# Designing a nanobody against D-alanine--poly(phosphoribitol) ligase subunit 2

Our target was D-alanine--poly(phosphoribitol) ligase subunit 2, from Actinomycetes: MTTTDVSWDAGFEQLLTSVLPRVTSPLDPALDLKAVGLDSMATIELLVRLEDQYDLEIPEGQLTGATFATPGALWAVLAAQRAGARA

We started from this nanobody, numbered sequentially along its chain: QLQLVESGGGLVQPGGSLRLSCEASGFTVSTSSMGWYRQAPGKQRELVAFIFSTGFALYADSVKGRFTISRDNAKNTVYLQMNSLRPEDTAIYYCAARVITSSGAGFYWGKGTPVTVSS

Predicted structure:
Amino acid sequence: MTTTDVSWDAGFEQLLTSVLPRVTSPLDPALDLKAVGLDSMATIELLVRLEDQYDLEIPEGQLTGATFATPGALWAVLAAQRAGARA
Amino acid sequence: QLQLVESGGGLVQPGGSLRLSCEASGFTVSTSSMGWYRQAPGKQRELVAFIFSTGFALYADSVKGRFTISRDNAKNTVYLQMNSLRPEDTAIYYCAARVITSSGAGFYWGKGTPVTVSS
């Protein structure tokens, strides 16, 4: 977590909005992503685009149904990878 | 060096079953995400089924309950069991893999195996 009230940056919200056009700001960490259109193809697209945007690879062990359930769960996994990638 | 080789396609009557196989070489199936896509003439390639190494599986709505993805780690192979086949399932079926290498995650594709469902 940063020193601000928001745990993720604007780039994360923009990416989710672009993959899921029905999602609007501000992004609720508890939003049910399946309910707003995260189908099977969109899940793969989101994974690929997140890894590209943050220049990281999410380990296979973290790729679960729970990970893609909400923005909060997804960001928690992504943030852990970012922390591990930093020196 | 990374290869995906599909087999098991063919001609089948509506209501029939087929099992597609995808043998991987140059990487290990057990630590990779793998799946199946299909493309019918004049249509875009679409996801059929995809399985992550955790066992989390994704299916297109059109195949849920009829198709099952699985893997055999000892044979380095992923399967697609296709039951209750319909003419709309006619397509070339492609195996795909997400593989993490030293240069990052990449998507790799097989050459495809044709499936025709018709009387």
């Amino acid at each position: 977590m940063t020193t601000t009230d928001v745990s993720w940056d604007a780039g994360f919200e923009q990416l989710l909005t672009s993959v899921l056009p029905r999602v609007t700001s501000p992004l609720d960490p508890a939003l049910d992503l399946k309910a707003v259109g995260l189908d099977s193809m969109a899940t793969i697209e989101l994974l690929v685009r997140l890894e590209d945007q943050y220049d990281l690879e999410i380990p296979e062990g973290q790729l679960t149904g729970a990970t893609f359930a909400t923005p909060g769960a997804l960001w928690a996994v992504l943030a852990a990878q970012r922390a591990g990638a930093r020196a | 060096q990374l290869q995906l080789v599909e087999s098991g396609g063919g001609l089948v009557q509506p209501g029939g079953s087929l099992r597609l196989s995808c043998e991987a070489s140059g990487f290990t199936v057990s630590t990779s995400s793998m799946g199946w896509y299909r493309q019918a003439p004049g249509k875009q390639r679409e996801l059929v089924a995809f399985i992550f190494s955790t066992g989390f599986a994704l299916y297109a709505d059109s195949v849920k309950g009829r198709f099952t993805i699985s893997r055999d780690n000892a044979k380095n192979t992923v399967y697609l069991q296709m039951n209750s086949l319909r003419p709309e399932d006619t397509a070339i079926y492609y195996c795909a893999a997400r593989v993490i290498t030293s240069s990052g995650a990449g998507f790799y594709w097989g050459k495809g195996t044709p499936v025709t469902v018709s009387s």

Every structure and binding effect you will meet here was predicted by computer rather than measured.

## 1. S33T, L58I and R98K

We began with S33T, L58I and R98K. Binder S33 hydrogen-bonded to target E60, and binder L58 lay against target S40, T43 and I44. Binder R98 formed salt bridges with target E51 and E60 and a hydrogen bond to the backbone of target I58.

So, this variant versus the parent sequence: predicted binding was far weaker. The nanobody could not be placed reliably, and we could not tell which of these conservative replacements mattered.

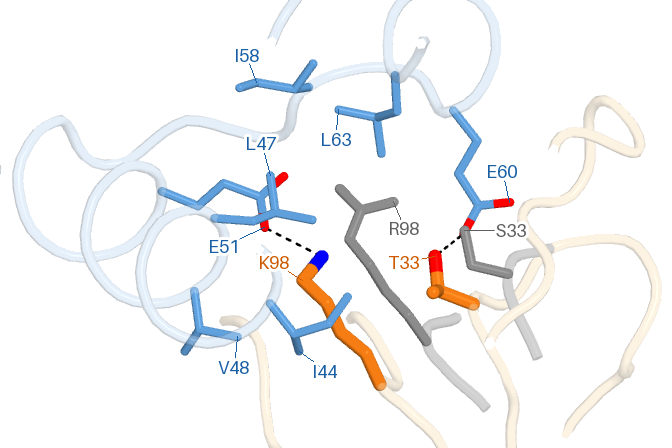
R98K and S33T near target E51, I58 and E60, with old side chains gray, new ones orange and target residues blue. The close-ups each come from a single predicted structure, whose polar contacts are dashed; the text goes by what most predictions agree on, which may be fewer bonds.

## 2. R98H

R98H changed only the arginine that bridged target E51 and E60.

Predicted affinity after R98H stood far below that of the parent sequence, and no dependable complex emerged. Histidine is shorter and mostly neutral, so it probably could not engage both glutamates.

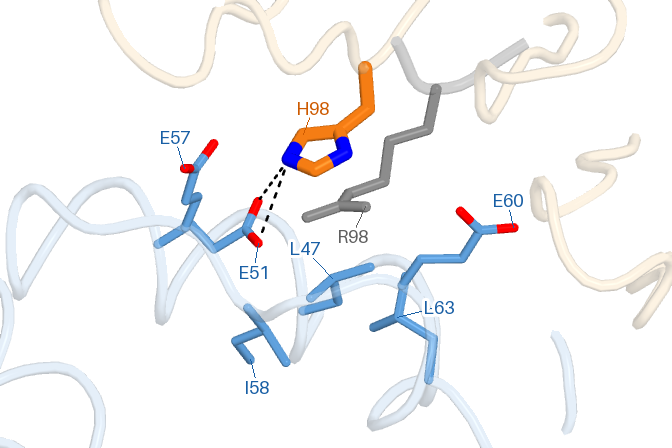
R98H beside target E51, I58 and E60.

## 3. R98K

What about R98K alone, which kept a positive charge where arginine had met those target glutamates?

In silico, R98K sharply lowered affinity for the target, leaving the contacts uncertain. Charge was apparently insufficient: arginine's broad guanidinium group can engage several partners in a way lysine's amine may not match. This replacement alone could have accounted for the first variant's loss.

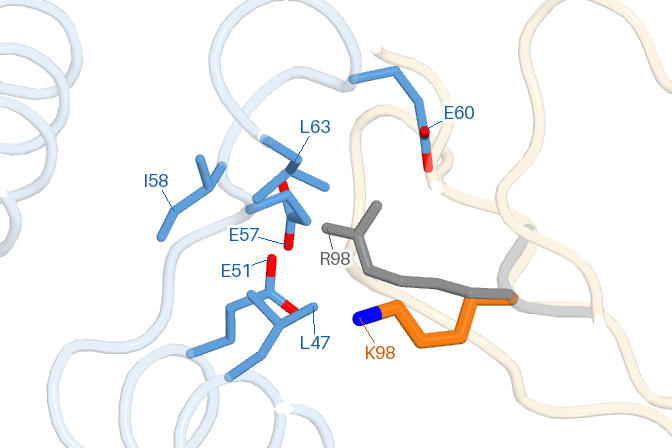
R98K laid onto the parent's pose, near target E51, I58 and E60.

## 4. F50L, S53Y and F56L

In CDR2 we had F50L, S53Y and F56L. Binder F50 touched target I44, binder S53 hydrogen-bonded to target E60 through both backbone and side chain, and binder F56 covered target T64, G65 and F68.

The combination appeared highly detrimental to predicted binding, and gave no trustworthy pose. Shrinking the aromatics may have cost packing, or the tyrosine may have been too large.

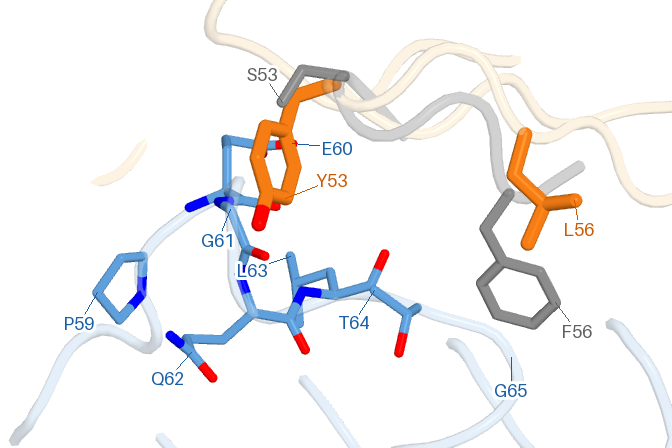
S53Y and F56L laid onto the parent's pose, near target E60, T64 and G65.

## 5. F107L

F107L replaced a CDR3 ring that rested on I44 and V48, a hydrophobic patch on a target helix.

Computed binding by the F107L variant trailed far behind that of the parent sequence. Its placement was unresolved, but leucine, though also hydrophobic, probably lacked the reach and flat surface to cover that patch.

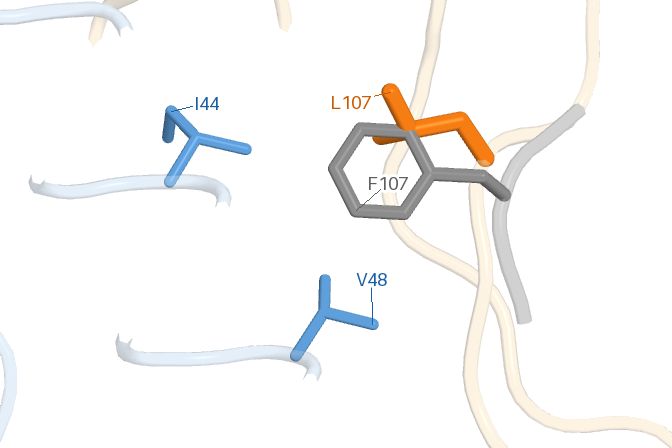
F107L opposite target I44 and V48.

## 6. A57T, L58I and I100V

Next came A57T, L58I and I100V. Binder A57 had no lasting contact, binder L58 met target S40, T43 and I44, and binder I100 leaned on target E57.

Set against the parent sequence, this variant was predicted to bind far more weakly, with no settled pose. L58I was also in the first variant, but it was never tried alone, so we could not blame its altered branching.

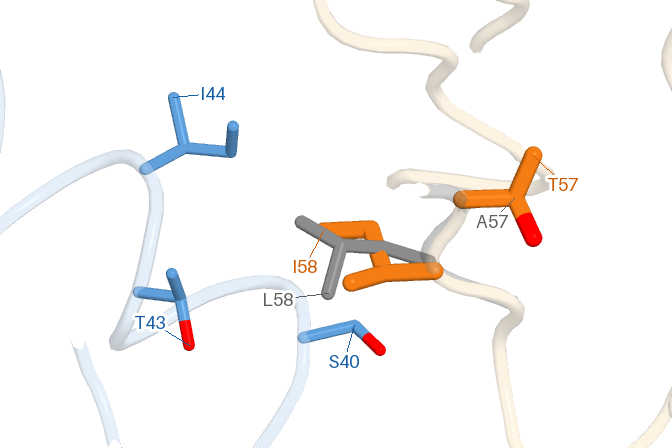
L58I and A57T laid onto the parent's pose, near target S40, T43 and I44.

## 7. T54I, F56Y and Y59L

This variant combined T54I, F56Y and Y59L. Binder T54 nestled against target G61, L63 and T64, hydrogen-bonding to the L63 backbone. Binder F56 covered target T64, G65 and F68, while the backbone of binder Y59 bonded to target S40.

Modelled affinity afterwards stood far below the parent's, and the interface was undefined. Isoleucine lacks threonine's hydroxyl, so a lost hydrogen bond was plausible, though either other replacement could have contributed.

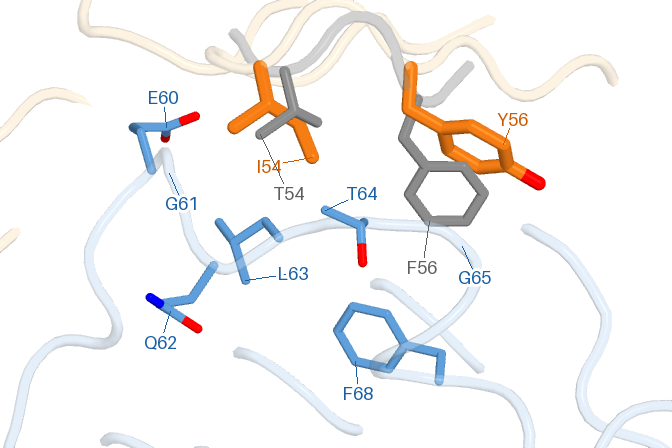
T54I and F56Y laid onto the parent's pose, near target L63, T64 and F68.

## 8. A105N

A105N altered a CDR3 alanine that only grazed target E51 and E57.

In silico, A105N greatly lowered affinity, and no reliable complex was found. Such light contacts did not explain so large a loss; perhaps the loop could not accommodate asparagine.

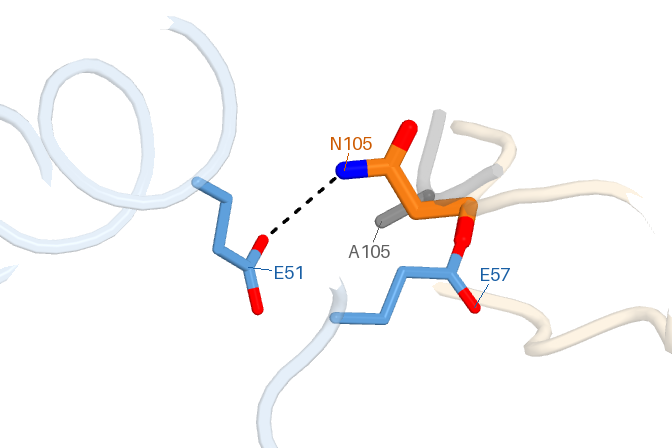
A105N near target E51 and E57.

## 9. R98Y

R98Y took us back to the arginine that held target E51, E60 and the I58 backbone.

R98Y appeared detrimental to modelled binding, though less severely than histidine or lysine. The pose was again uncertain, leaving that difference unexplained. All three lacked the guanidinium group, which seemed to be what this acidic site preferred.

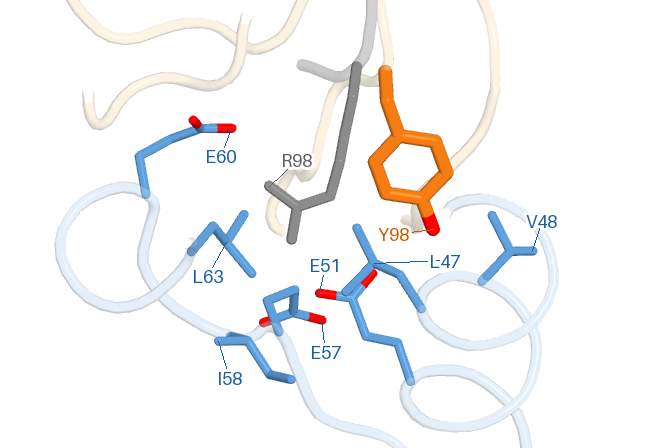
R98Y laid onto the parent's pose, near target E51, I58 and E60.

## 10. S53Y

Now S53Y came alone, replacing the serine that hydrogen-bonded to target E60.

Predicted binding by the S53Y variant fell far short of the parent's. We had no credible new contacts, but a large ring probably crowded the loop's close approach to that glutamate. This could have been enough to explain the fourth variant.

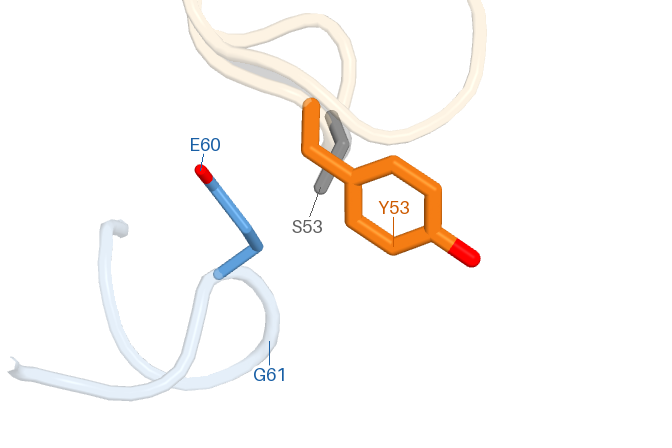
S53Y beside target E60 and G61.

## 11. T54D

T54D replaced the threonine that sat against target G61, L63 and T64 and bonded to the L63 backbone.

So, T54D versus the parent sequence: much weaker computed binding, with no clear placement. Aspartate lacks threonine's methyl group and hydroxyl donor, and its charge may have been unwelcome near target E60.

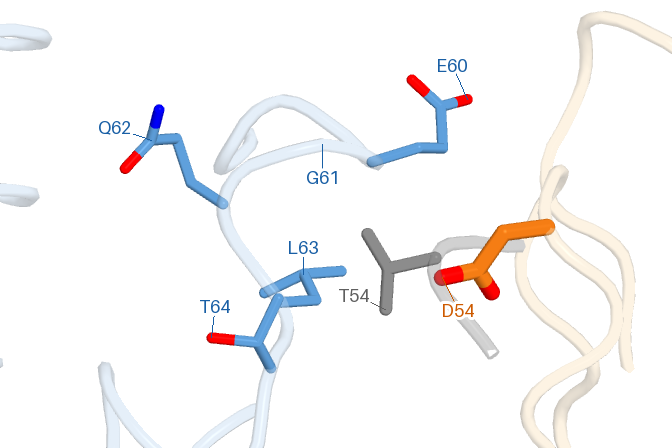
T54D among target E60, G61, L63 and T64.

## 12. S32K, F50R and I100W

Then we had S32K, F50R and I100W. Binder S32 brushed target E60, binder F50 pressed on target I44, and binder I100 contacted target E57.

Expected affinity after these replacements lay far below the parent's, and the contacts could not be established. Arginine facing hydrophobic target I44 was one suspect and the bulky tryptophan another, but neither was isolated.

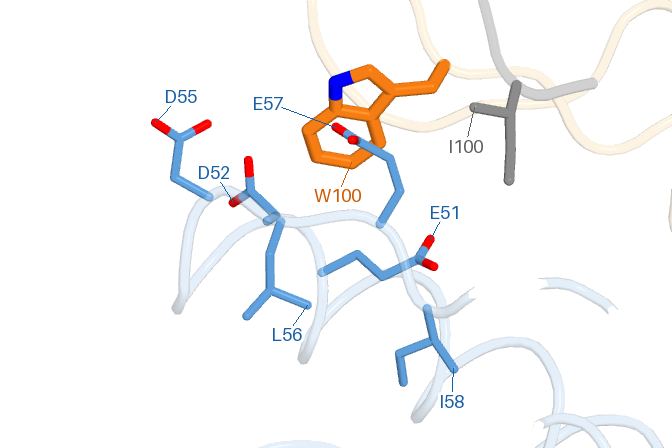
I100W laid onto the parent's pose, near target E51, D55 and E57.

## 13. S53A, T54D and F56W

S53A, T54D and F56W changed the serine bonded to target E60, the threonine bonded to target L63, and the ring over target T64, G65 and F68.

In silico, the trio left affinity about unchanged, so we kept the parent sequence. Binder A53 only skimmed target E60, as binder D54 did target L63 and T64. However, binder W56 kept the old ring's partners and added target T43, while binder R98 gained contact with target L63. Since T54D alone had been so costly, one or both companions presumably compensated.

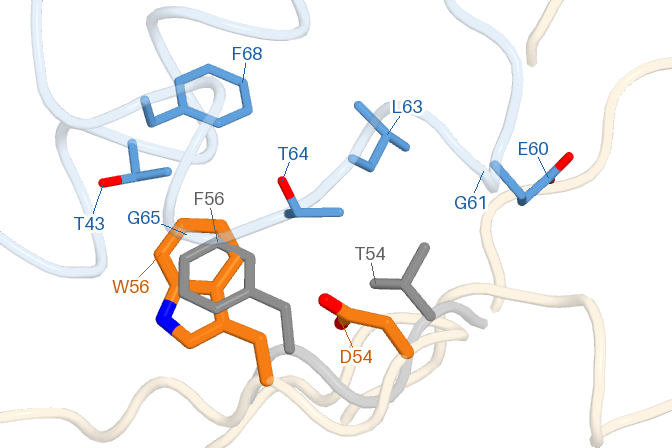
F56W and T54D near target T43, L63, T64 and F68.

## 14. F56W

F56W by itself enlarged the ring lying over target T64, G65 and F68.

F56W appeared strongly beneficial to predicted binding, and this variant became the parent sequence. The tryptophan retained those contacts and extended to target T43 and L63. Meanwhile, binder F52 lost its packing against target L47, and binder T54 its packing against target L63. The broader indole probably covered enough additional surface to outweigh both losses.

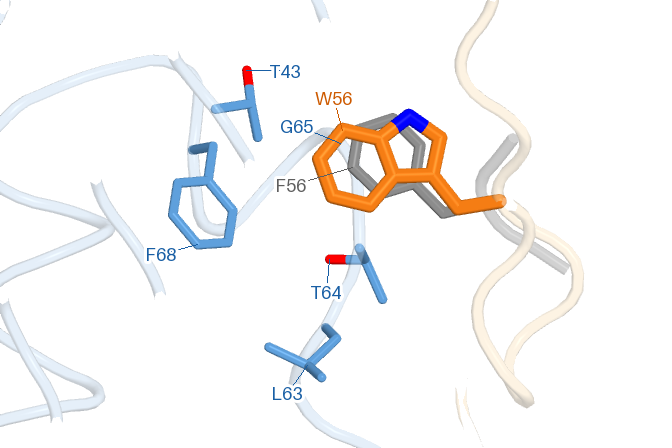
F56W against target T43, L63, T64, G65 and F68.

## 15. F52L, Y59M and A105G

With F56W carried forward, we came to F52L, Y59M and A105G. Binder F52 lay on target I44 and L63, the backbone of binder Y59 bonded to target S40, and binder A105 lightly touched target E51 and E57.

Modelled binding by this variant trailed the parent's by a wide margin, without a dependable pose. Lost aromatic packing or a more flexible CDR3 might have been responsible, but we could not separate the effects.

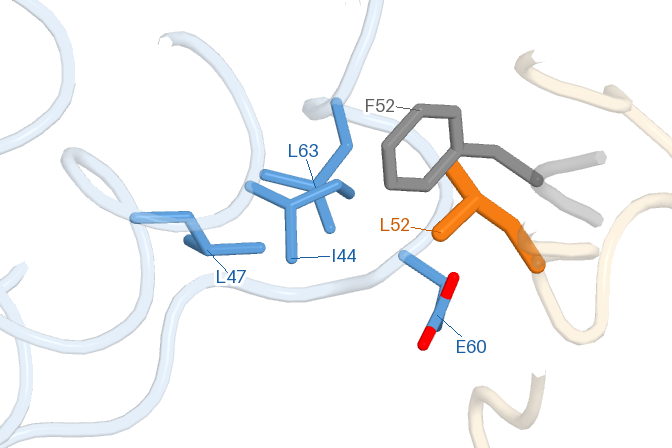
F52L near target I44, L47 and L63.

## 16. S32N, S53A and G106K

Here we had S32N, S53A and G106K. Binder S32 grazed target E60, binder S53 hydrogen-bonded to it, and binder G106 had no persistent contact.

So, this variant versus the parent sequence: it was predicted to bind tighter, and became the new parent. Binder A53 gave up the side-chain hydrogen bond but kept its backbone bond and packing with target E60. Binder N32 still only grazed that glutamate, and binder K106 found no steady partner. The contacts did not explain the gain, although added positive charge might have suited this acidic target.

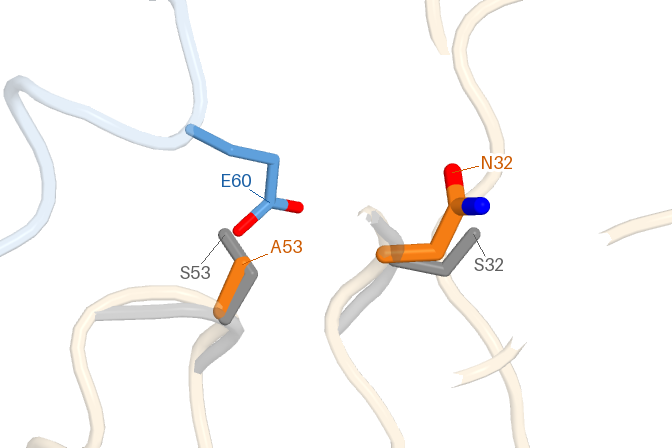
S53A and S32N beside target E60.

## 17. L58H, I100Y and F107V

Onto that parent went L58H, I100Y and F107V. Binder L58 contacted target S40, T43 and I44, binder I100 met target E57, and binder F107 now rested on target V48.

In silico, these replacements lowered affinity steeply, and the parent sequence stayed. No reliable pose emerged. A cost from F107V would fit what we saw with F107L, though the other replacements may also have mattered.

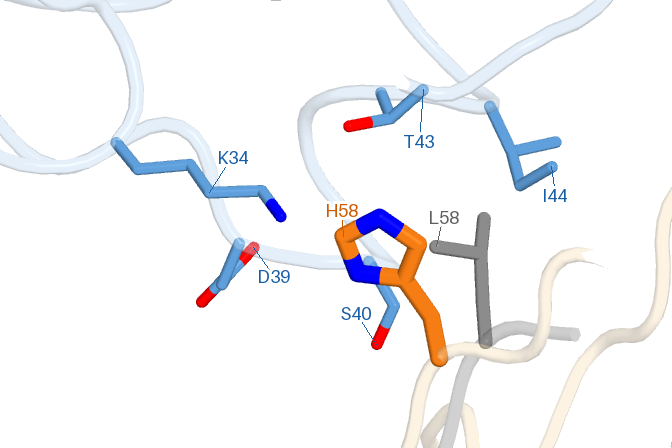
L58H near target S40, T43 and I44.

## What the predictions favored

The best design carried S32N, S53A, F56W and G106K: QLQLVESGGGLVQPGGSLRLSCEASGFTVSTNSMGWYRQAPGKQRELVAFIFATGWALYADSVKGRFTISRDNAKNTVYLQMNSLRPEDTAIYYCAARVITSSGAKFYWGKGTPVTVSS

It was predicted to bind far better than the starting nanobody, with a confidently modelled interface.

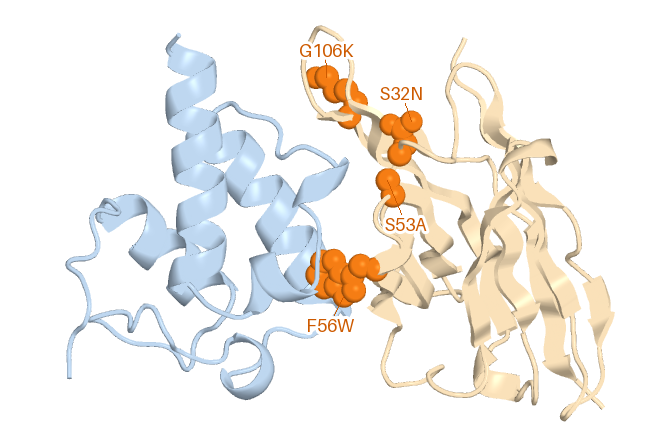
The final complex, with the target pale blue, the binder pale orange and side chains differing from the start as orange spheres.

So what did this target want? The predictions favored tryptophan at binder position 56, spanning target T43, L63, T64, G65 and F68, and arginine at binder position 98, joining target E51, E60 and the I58 backbone. They preferred threonine at binder 54 for the target L63 backbone, phenylalanine at binder 107 for target V48, and a small residue at binder 53, whose backbone held target E60 alongside binder S33.

Binder L47, F50, F52 and L58 supplied hydrophobic cover around target S40, M41 and I44, although none was changed alone. The binder replacements to avoid, on these predictions, were lysine, histidine or tyrosine at 98, tyrosine at 53, aspartate at 54, asparagine at 105 and leucine at 107.